Molecular recognition of shikimate kinase by a minibinder

The target is a shikimate kinase from Alteromonadales, an enzyme of the pathway that leads to aromatic amino acids.

Target sequence: MVTDVGCEHLDLDTLAWQATTPPTRKPINESKDTIDDFLSKHYSWVIEGCYSDLVELVLDDATELVFLDLPASLCVENAKQRPWEPHKYPSKEAQDANLSLLIDWIKNYDDRKDEFSRKAHQKVYENFAGTKQRIIEN

Starting minibinder, 92 residues: LPEGLVELRREPLPDGTLIVYATEDRTEVGGAFDSKDYEYDYPYFPSENGGPLTIPIPEGASDEEVQRIADDYLRKLRAVVEAYLRARRARQ

Predicted complex (target, then binder):
């Protein structure tokens, strides 16, 4: 997560994917165009997401980087306790049914080698020269 | 159907078809729901990840291990999609 104070919020999930079957990553230049448009419209902003490749596009403009590096067990517990999100799931039952896939995804964070991996996120964090913090607990 | 993906499992449901796939390089397994009446391409993504929740395939996994991963994924995908379809029918 990269931040600037007094913020408009951009969730990278909204701009990272094409509506194919299955969904595929949008070309990075198309996502960049959307991000650049958001940055041009807002003095202060927060950009949030798990996409290390997209986060790298905004690091030169960011004043602060926050890396949420919670242990997998805590991430699983937090996912189980999330309230129903009607903008993402059409019912609480659908959200609960999705939990097992989400838990599997969380548990593989250390094993992934792509832009969603802990290794990729750690590398971005280590390379950021500005104000940063790494959060390892609630 | 997209380039670079190989179908592992297909299961018809009343409103569409469950598909479990692997990447051609056998690095991950994912899934989709192909429906002409509904756009449920990724009903199981979290808010921080708007795409499919793919599972990495261990390096050196046997064909049998890949098939086991695909079967487990299909079971979980079915549960999610059936819950989505129930919610949609209740709205109608």
């Amino acid at each position: 997560m990269v931040t600037d104070v007094g913020c408009e919020h951009l969730d990278l999930d909204t701009l990272a994917w094409q509506a194919t079957t299955p969904p595929t990553r949008k070309p990075i230049n198309e996502s960049k165009d959307t991000i650049d448009d958001f940055l041009s419209k807002h003095y202060s902003w927060v950009i949030e997401g798990c996409y290390s490749d997209l986060v790298e596009l905004v690091l030169d403009d960011a004043t602060e980087l926050v890396f949420l590096d919670l242990p997998a067990s805590l991430c699983v517990e937090n996912a189980k306790q999330r309230p129903w999100e009607p903008h993402k799931y059409p019912s609480k039952e659908a959200q609960d049914a999705n939990l097992s896939l989400l838990i599997d995804w969380i548990k593989n964070y250390d094993d992934r080698k792509d832009e969603f991996s802990r290794k990729a996120h750690q590398k971005v964090y280590e390379n950021f020269a500005g104000t940063k913090q790494r959060i390892i607990e609630n | 159907l997209p380039e670079g993906l190989v179908e592992l499992r297909r299961e018809p449901l009343p409103d569409g078809t469950l598909i479990v796939y692997a990447t051609e390089d056998r690095t991950e397994v994912g899934g989709a729901f192909d429906s002409k009446d509904y756009e449920y391409d990724y009903p199981y993504f979290p808010s921080e990840n708007g795409g499919p929740l793919t599972i990495p395939i261990p390096e050196g996994a046997s064909d049998e291990e890949v098939q086991r991963i695909a079967d487990d994924y299909l079971r979980k995908l079915r549960a999610v999609v059936e819950a989505y379809l129930r919610a949609r029918r209740a709205r109608q």

The site combines a helical surface, running from target Glu93 to Asp111, with surrounding loops. Target Leu101, Leu102 and Trp105 form a nonpolar patch, and the loops offer Trp17, Pro22, Pro23 and Tyr89, along with the positive charges of Arg82, Lys88 and Arg112.

All structures and outcomes here come from computation, with no affinity measured. Each design is made from, and compared with, the best so far, called the incumbent. Replaced residues always belong to the binder.

1. Leucine in place of Phe45 is predicted to impair binding. This loop phenylalanine has no steady contact with the target, yet the variant cannot be placed with confidence. The ring may support the loop's shape, but the contacts offer no explanation. The starting design remains the incumbent.

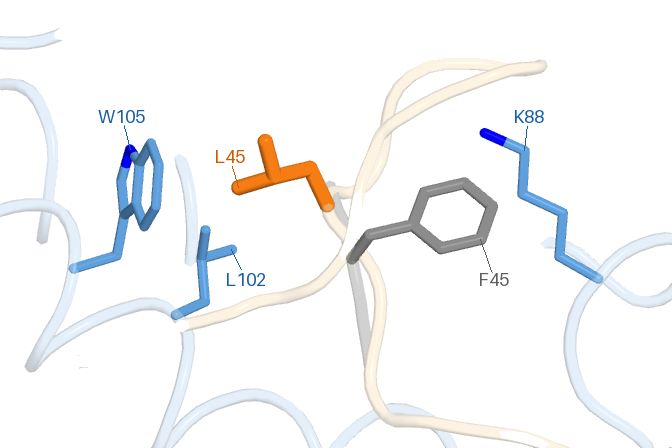
Leucine in place of Phe45 near target Lys88, Leu102 and Trp105, with the old side chain gray, the new one orange and target residues blue. The close-ups each come from a single predicted structure, whose polar contacts are dashed; the text follows the consensus of the predictions, so the two can differ.

2. With aspartate in place of Phe45, glutamate in place of Ser47 and methionine in place of Leu53, predicted binding is weaker. Of these loop residues, only Leu53 had steady partners, the target's Leu101, Leu102 and Trp105. A flexible methionine may fit that patch less well, but the new binding arrangement is uncertain and the replacements cannot be separated.

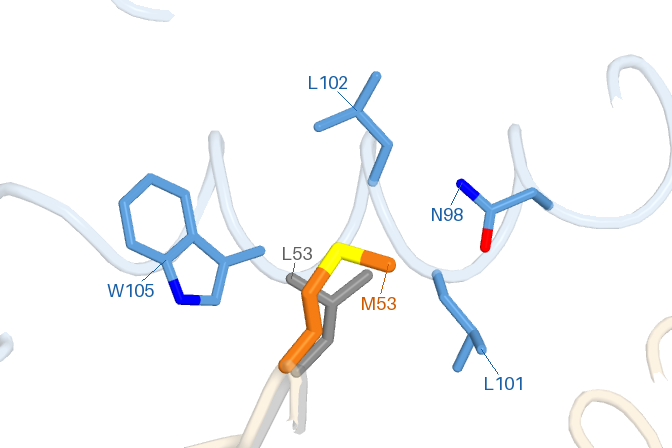
Methionine in place of Leu53, with target Leu101, Leu102 and Trp105.

3. Serine in place of Asp34 and glutamate in place of Tyr84 are predicted to destabilize the complex. Asp34, on a strand, lay against target Thr21, while Tyr84, on the second helix, covered target Tyr89, Pro90 and Ala94. A carboxylate may suit that largely nonpolar surface poorly, though no reliable model emerges to show it.

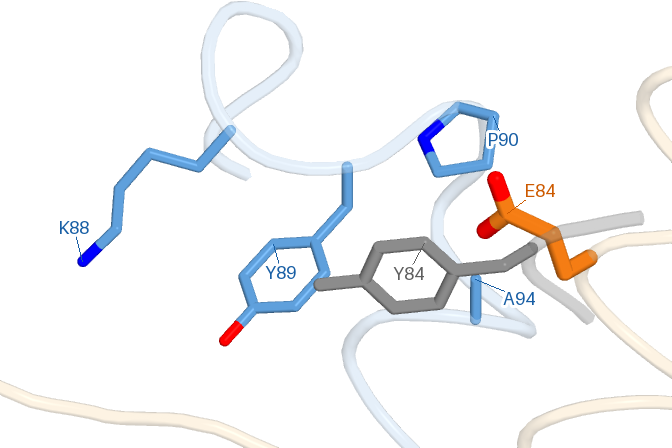
Glutamate in place of Tyr84, with target Tyr89, Pro90 and Ala94.

4. Aspartate in place of Glu48, leucine in place of Pro56 and glutamine in place of Arg91 are predicted to improve binding. Asp48 keeps the loop's salt bridge to target Arg82, adds one to Lys88, hydrogen-bonds to Lys88 and Tyr89, and touches Leu102, although it lies near the like-charged Glu85. Leu56 extends proline's contact with target Asn108 to Asp111 and Arg112. Helical Gln91 only grazes target Pro90. The binder's Ser47 gains a backbone hydrogen bond to target Tyr89, while its Thr54 loses those to target Arg112. The broader loop contacts plausibly explain the gain, and all three replacements enter the new incumbent.

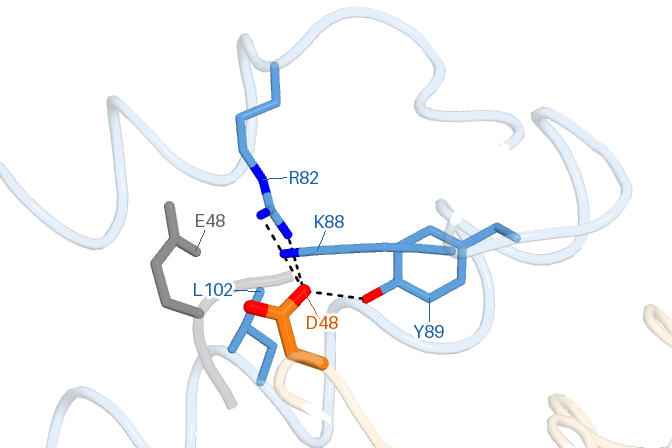
Aspartate in place of Glu48, with target Arg82, Lys88 and Tyr89, the old binder overlaid on the new pose.

5. Tyrosine in place of Pro46, methionine in place of Gly51 and serine in place of Leu56 are predicted to impair binding. Position 46 moves from target Leu101 to Pro23. Met51 reaches target Trp17, Cys50, Trp105 and Phe116, and Ser56 trades leucine's packing for hydrogen bonds to target Asn108. The binder's Ser47 loses its backbone bonds to target Tyr89 and Asn98, suggesting that the added bulk disturbs the loop.

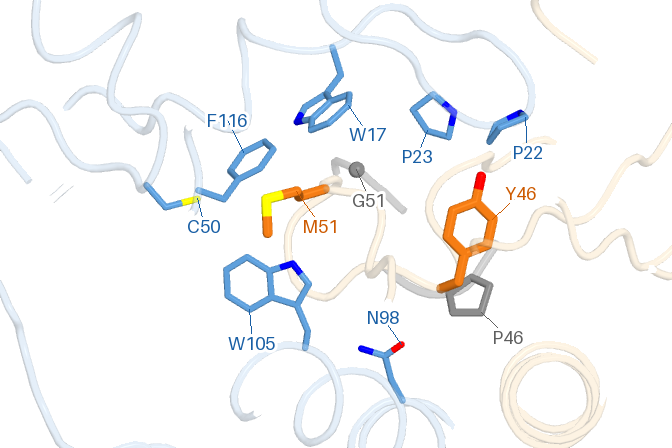
Methionine in place of Gly51 and tyrosine in place of Pro46, with target Trp17, Pro23, Cys50 and Trp105.

6. Tryptophan in place of Tyr21 leaves predicted binding essentially unchanged. Either ring at this strand position rests on target Pro22, and the larger one finds no further partner. The incumbent keeps tyrosine.

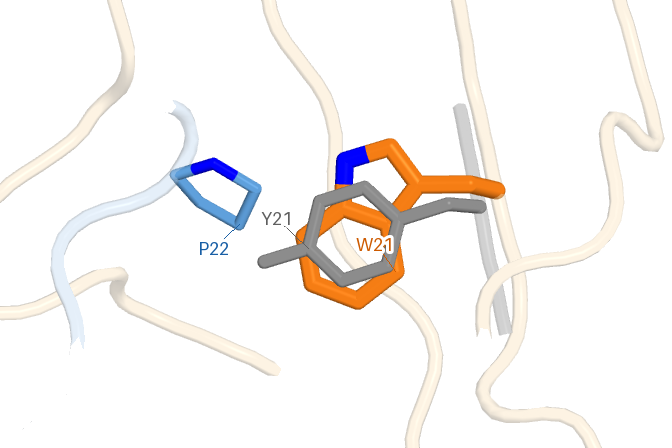
Tryptophan in place of Tyr21, with target Pro22.

7. Predicted binding is weaker with methionine in place of Gly50, tyrosine in place of Leu56 and alanine in place of Tyr84. Met50 meets target Lys88, and Tyr56 hydrogen-bonds to target Asn108 and Lys113 but leaves Asp111. Ala84 scarcely reaches target Pro90 and Ala94, which tyrosine covered. The binder shifts, and the lost packing may outweigh the new bonds.

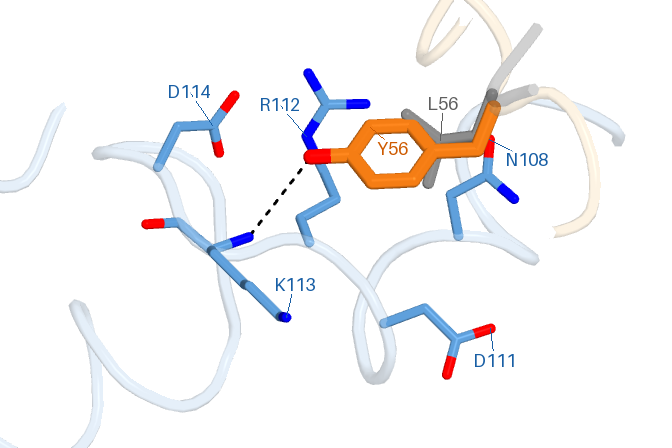
Tyrosine in place of Leu56, with target Asn108, Asp111, Arg112 and Lys113.

8. Alanine in place of Lys76 and asparagine in place of Arg86 are predicted to destabilize the complex severely. On the second helix, Lys76 paired with target Asp104 and lay across Ser100 and Leu101, while Arg86 paired with target Glu93. The variant has no dependable docking position. Removing both positive charges opposite these acids is a likely cause, though their shares are unknown.

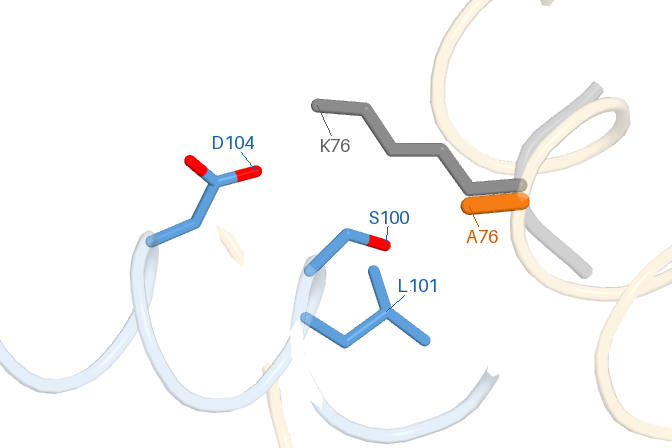
Alanine in place of Lys76, with target Ser100, Leu101 and Asp104.

9. Arginine in place of Pro46, tyrosine in place of Leu53 and lysine in place of Arg86 are predicted to impair binding. Arg46 gives up target Leu101 for glancing contacts. Tyr53 retains the nonpolar patch and adds target Asn98, but the binder's Ser47 loses its backbone bond to that residue. Lys86 fails to hold the bridge to target Glu93, so charge alone seems insufficient for that pairing.

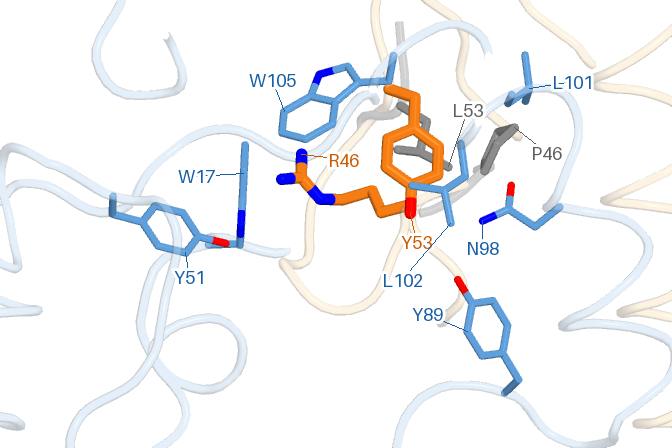
Tyrosine in place of Leu53 and arginine in place of Pro46, with target Asn98, Leu101, Leu102 and Trp105.

10. Glutamate in place of both Asp15 and Asp48 makes no appreciable difference to predicted binding. Loop position 15 stays clear of the target. Glu48 loses target Lys88 but keeps Arg82, Tyr89 and Leu102. Either acid thus appears workable at 48, unless the two replacements offset each other. Neither is retained.

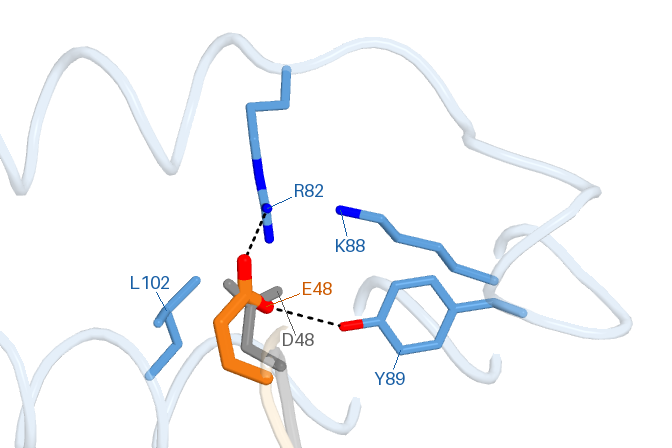
Glutamate in place of Asp48, with target Arg82, Lys88, Tyr89 and Leu102.

11. With glycine in place of Leu5 and arginine in place of Tyr84, the predicted stability of the complex is about the same. Strand position 5 releases target Pro22, and Arg84 keeps target Pro90 but not Ala94. The binder shifts, bringing its Tyr40, Tyr42 and Pro43 against target Thr21, Pro23 and Leu101, respectively, which may compensate. The incumbent stands.

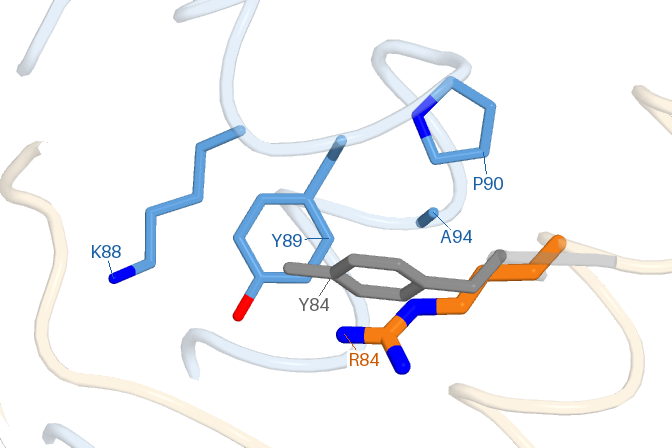
Arginine in place of Tyr84, with target Pro90 and Ala94.

12. Asparagine in place of Gly4 and tryptophan in place of Tyr21 are predicted to stabilize the complex. Loop position 4 has no steady partner before or after, Trp21 still rests on target Pro22, and the binder's Ile55 leaves target Leu101. Tryptophan alone was neutral in design 6, which points to asparagine or the combination, although the contacts do not show why. This design becomes the incumbent.

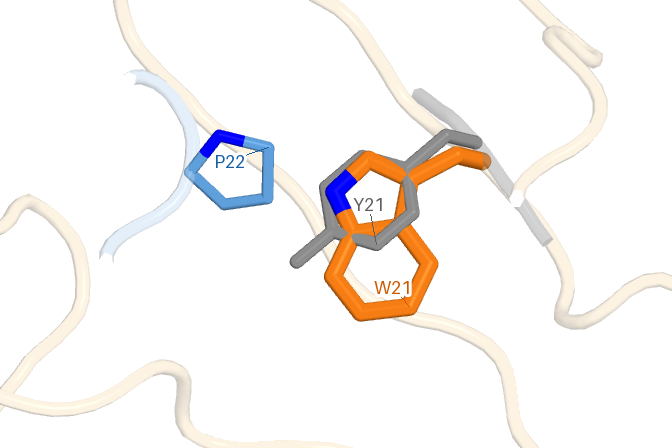
Tryptophan in place of Tyr21, beside target Pro22.

13. Proline in place of Ala32, lysine in place of Gly51 and aspartate in place of Leu56 make predicted binding much weaker. Ala32 had no steady partner, Gly51 brushed target Trp17 and Pro23, and Leu56 lay against target Asn108, Asp111 and Arg112. With no trustworthy model of the complex, causes are conjectural: proline may distort its strand, lysine may crowd the loop, and aspartate may repel target Asp111.

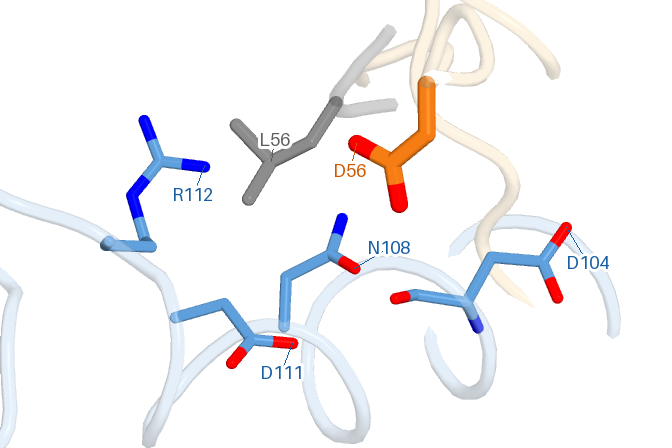
Aspartate in place of Leu56, overlaid on the earlier pose, with target Asn108, Asp111 and Arg112.

14. Leucine in place of Tyr42 and isoleucine in place of Tyr44 are predicted to impair binding. Neither position contacts the target steadily in either design, so the interface does not explain the loss. Like Phe45, these rings may help organize the binder's loop.

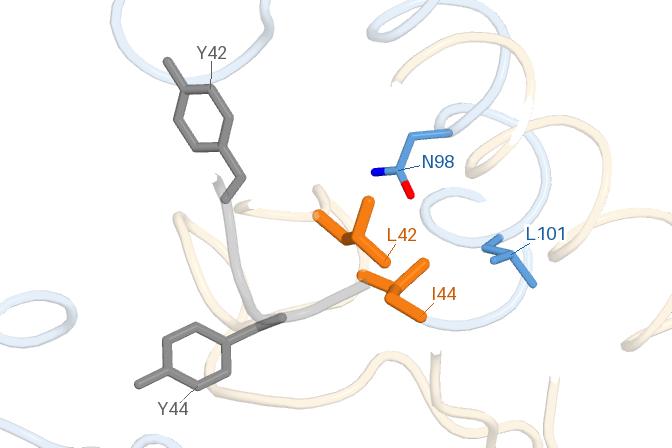
Leucine in place of Tyr42 and isoleucine in place of Tyr44, with target Asn98 and Leu101, the old binder overlaid on the new pose.

15. Leucine in place of Pro43, aspartate in place of Asn49 and methionine in place of Leu56 are predicted to destabilize the complex greatly. Pro43 had no steady partner, Asn49 made a backbone hydrogen bond to target Trp17, and Leu56 packed beside target Arg112. The variant's placement is unresolved. Losing proline's rigidity or adding a charge next to the binder's Asp48 could unsettle the loop.

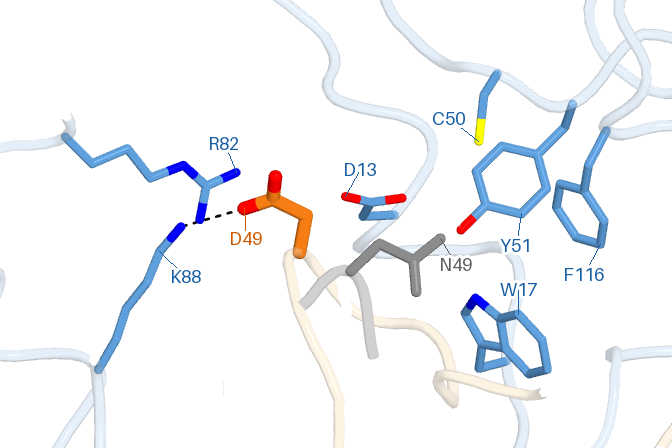
Aspartate in place of Asn49, with target Asp13, Trp17, Tyr51 and Arg82.

16. Predicted binding is far weaker with phenylalanine in place of Gly50, methionine in place of Tyr73 and leucine in place of Val80. The helical replacements keep their partners, target Leu101 for Met73 and target Ala97 and Asn98 for Leu80. Phe50 skims target Trp17, Trp105 and their neighbors without packing firmly. The binder's Ser47 again loses its backbone bonds, suggesting a displaced loop.

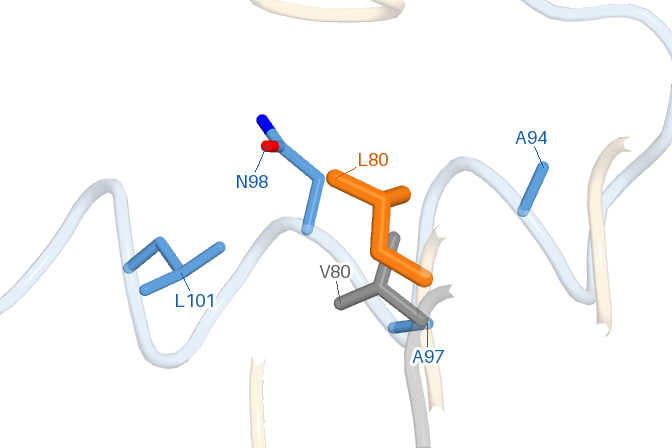
Leucine in place of Val80, with target Ala97, Asn98 and Leu101.

17. Glutamate in place of Asp15 is predicted to improve binding. Neither acid touches the target steadily, so the contacts leave the gain unexplained. In design 10 the same replacement, on an earlier incumbent and paired with Glu48, brought no net benefit. Here it is retained.

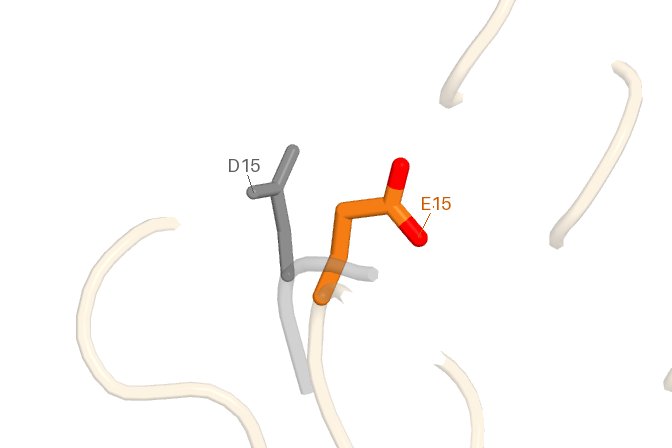
Glutamate in place of Asp15, with no target residue near enough to draw.

Design 17 is the best overall, with a confidently modelled interface and predicted binding far stronger than at the start. It carries Asn4, Glu15, Trp21, Asp48, Leu56 and Gln91.

Final sequence: LPENLVELRREPLPEGTLIVWATEDRTEVGGAFDSKDYEYDYPYFPSDNGGPLTILIPEGASDEEVQRIADDYLRKLRAVVEAYLRARRAQQ

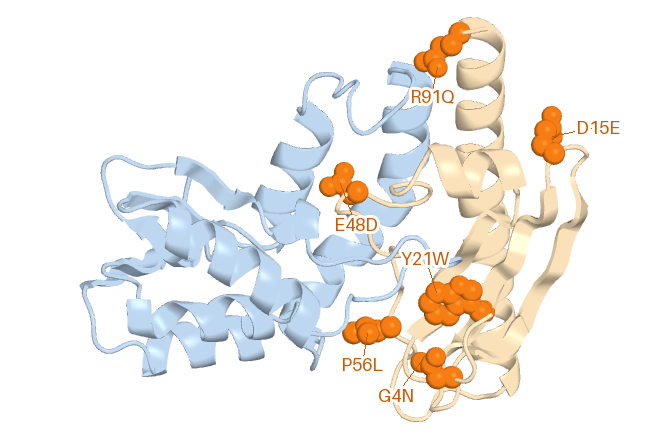
The final complex, with the target pale blue, the binder pale orange and side chains that differ from the start as orange spheres.

The predictions favor a binder that meets this target with a long loop and a helix, although most positions were tested only in combination. In the loop, they favor an acid at 48 facing target Arg82, leucine at 53 on target Leu101, Leu102 and Trp105, and leucine at 56 against target Asn108, Asp111 and Arg112. Ser47 and Asn49 add backbone hydrogen bonds. On the helix, they favor Lys76 and Arg86 opposite target Asp104 and Glu93, nonpolar packing from Tyr73 and Val80, and a large side chain at 84 over target Pro90. An aromatic ring at binder position 21 covers target Pro22, and Asn4 and Glu15 are worth keeping despite lacking contacts.

The predictions argue against bulky replacements for the binder's Gly50 and Gly51, against stripping the helix of its salt bridges, and against removing the loop's aromatic rings at 42, 44 and 45, even where these seem to touch little.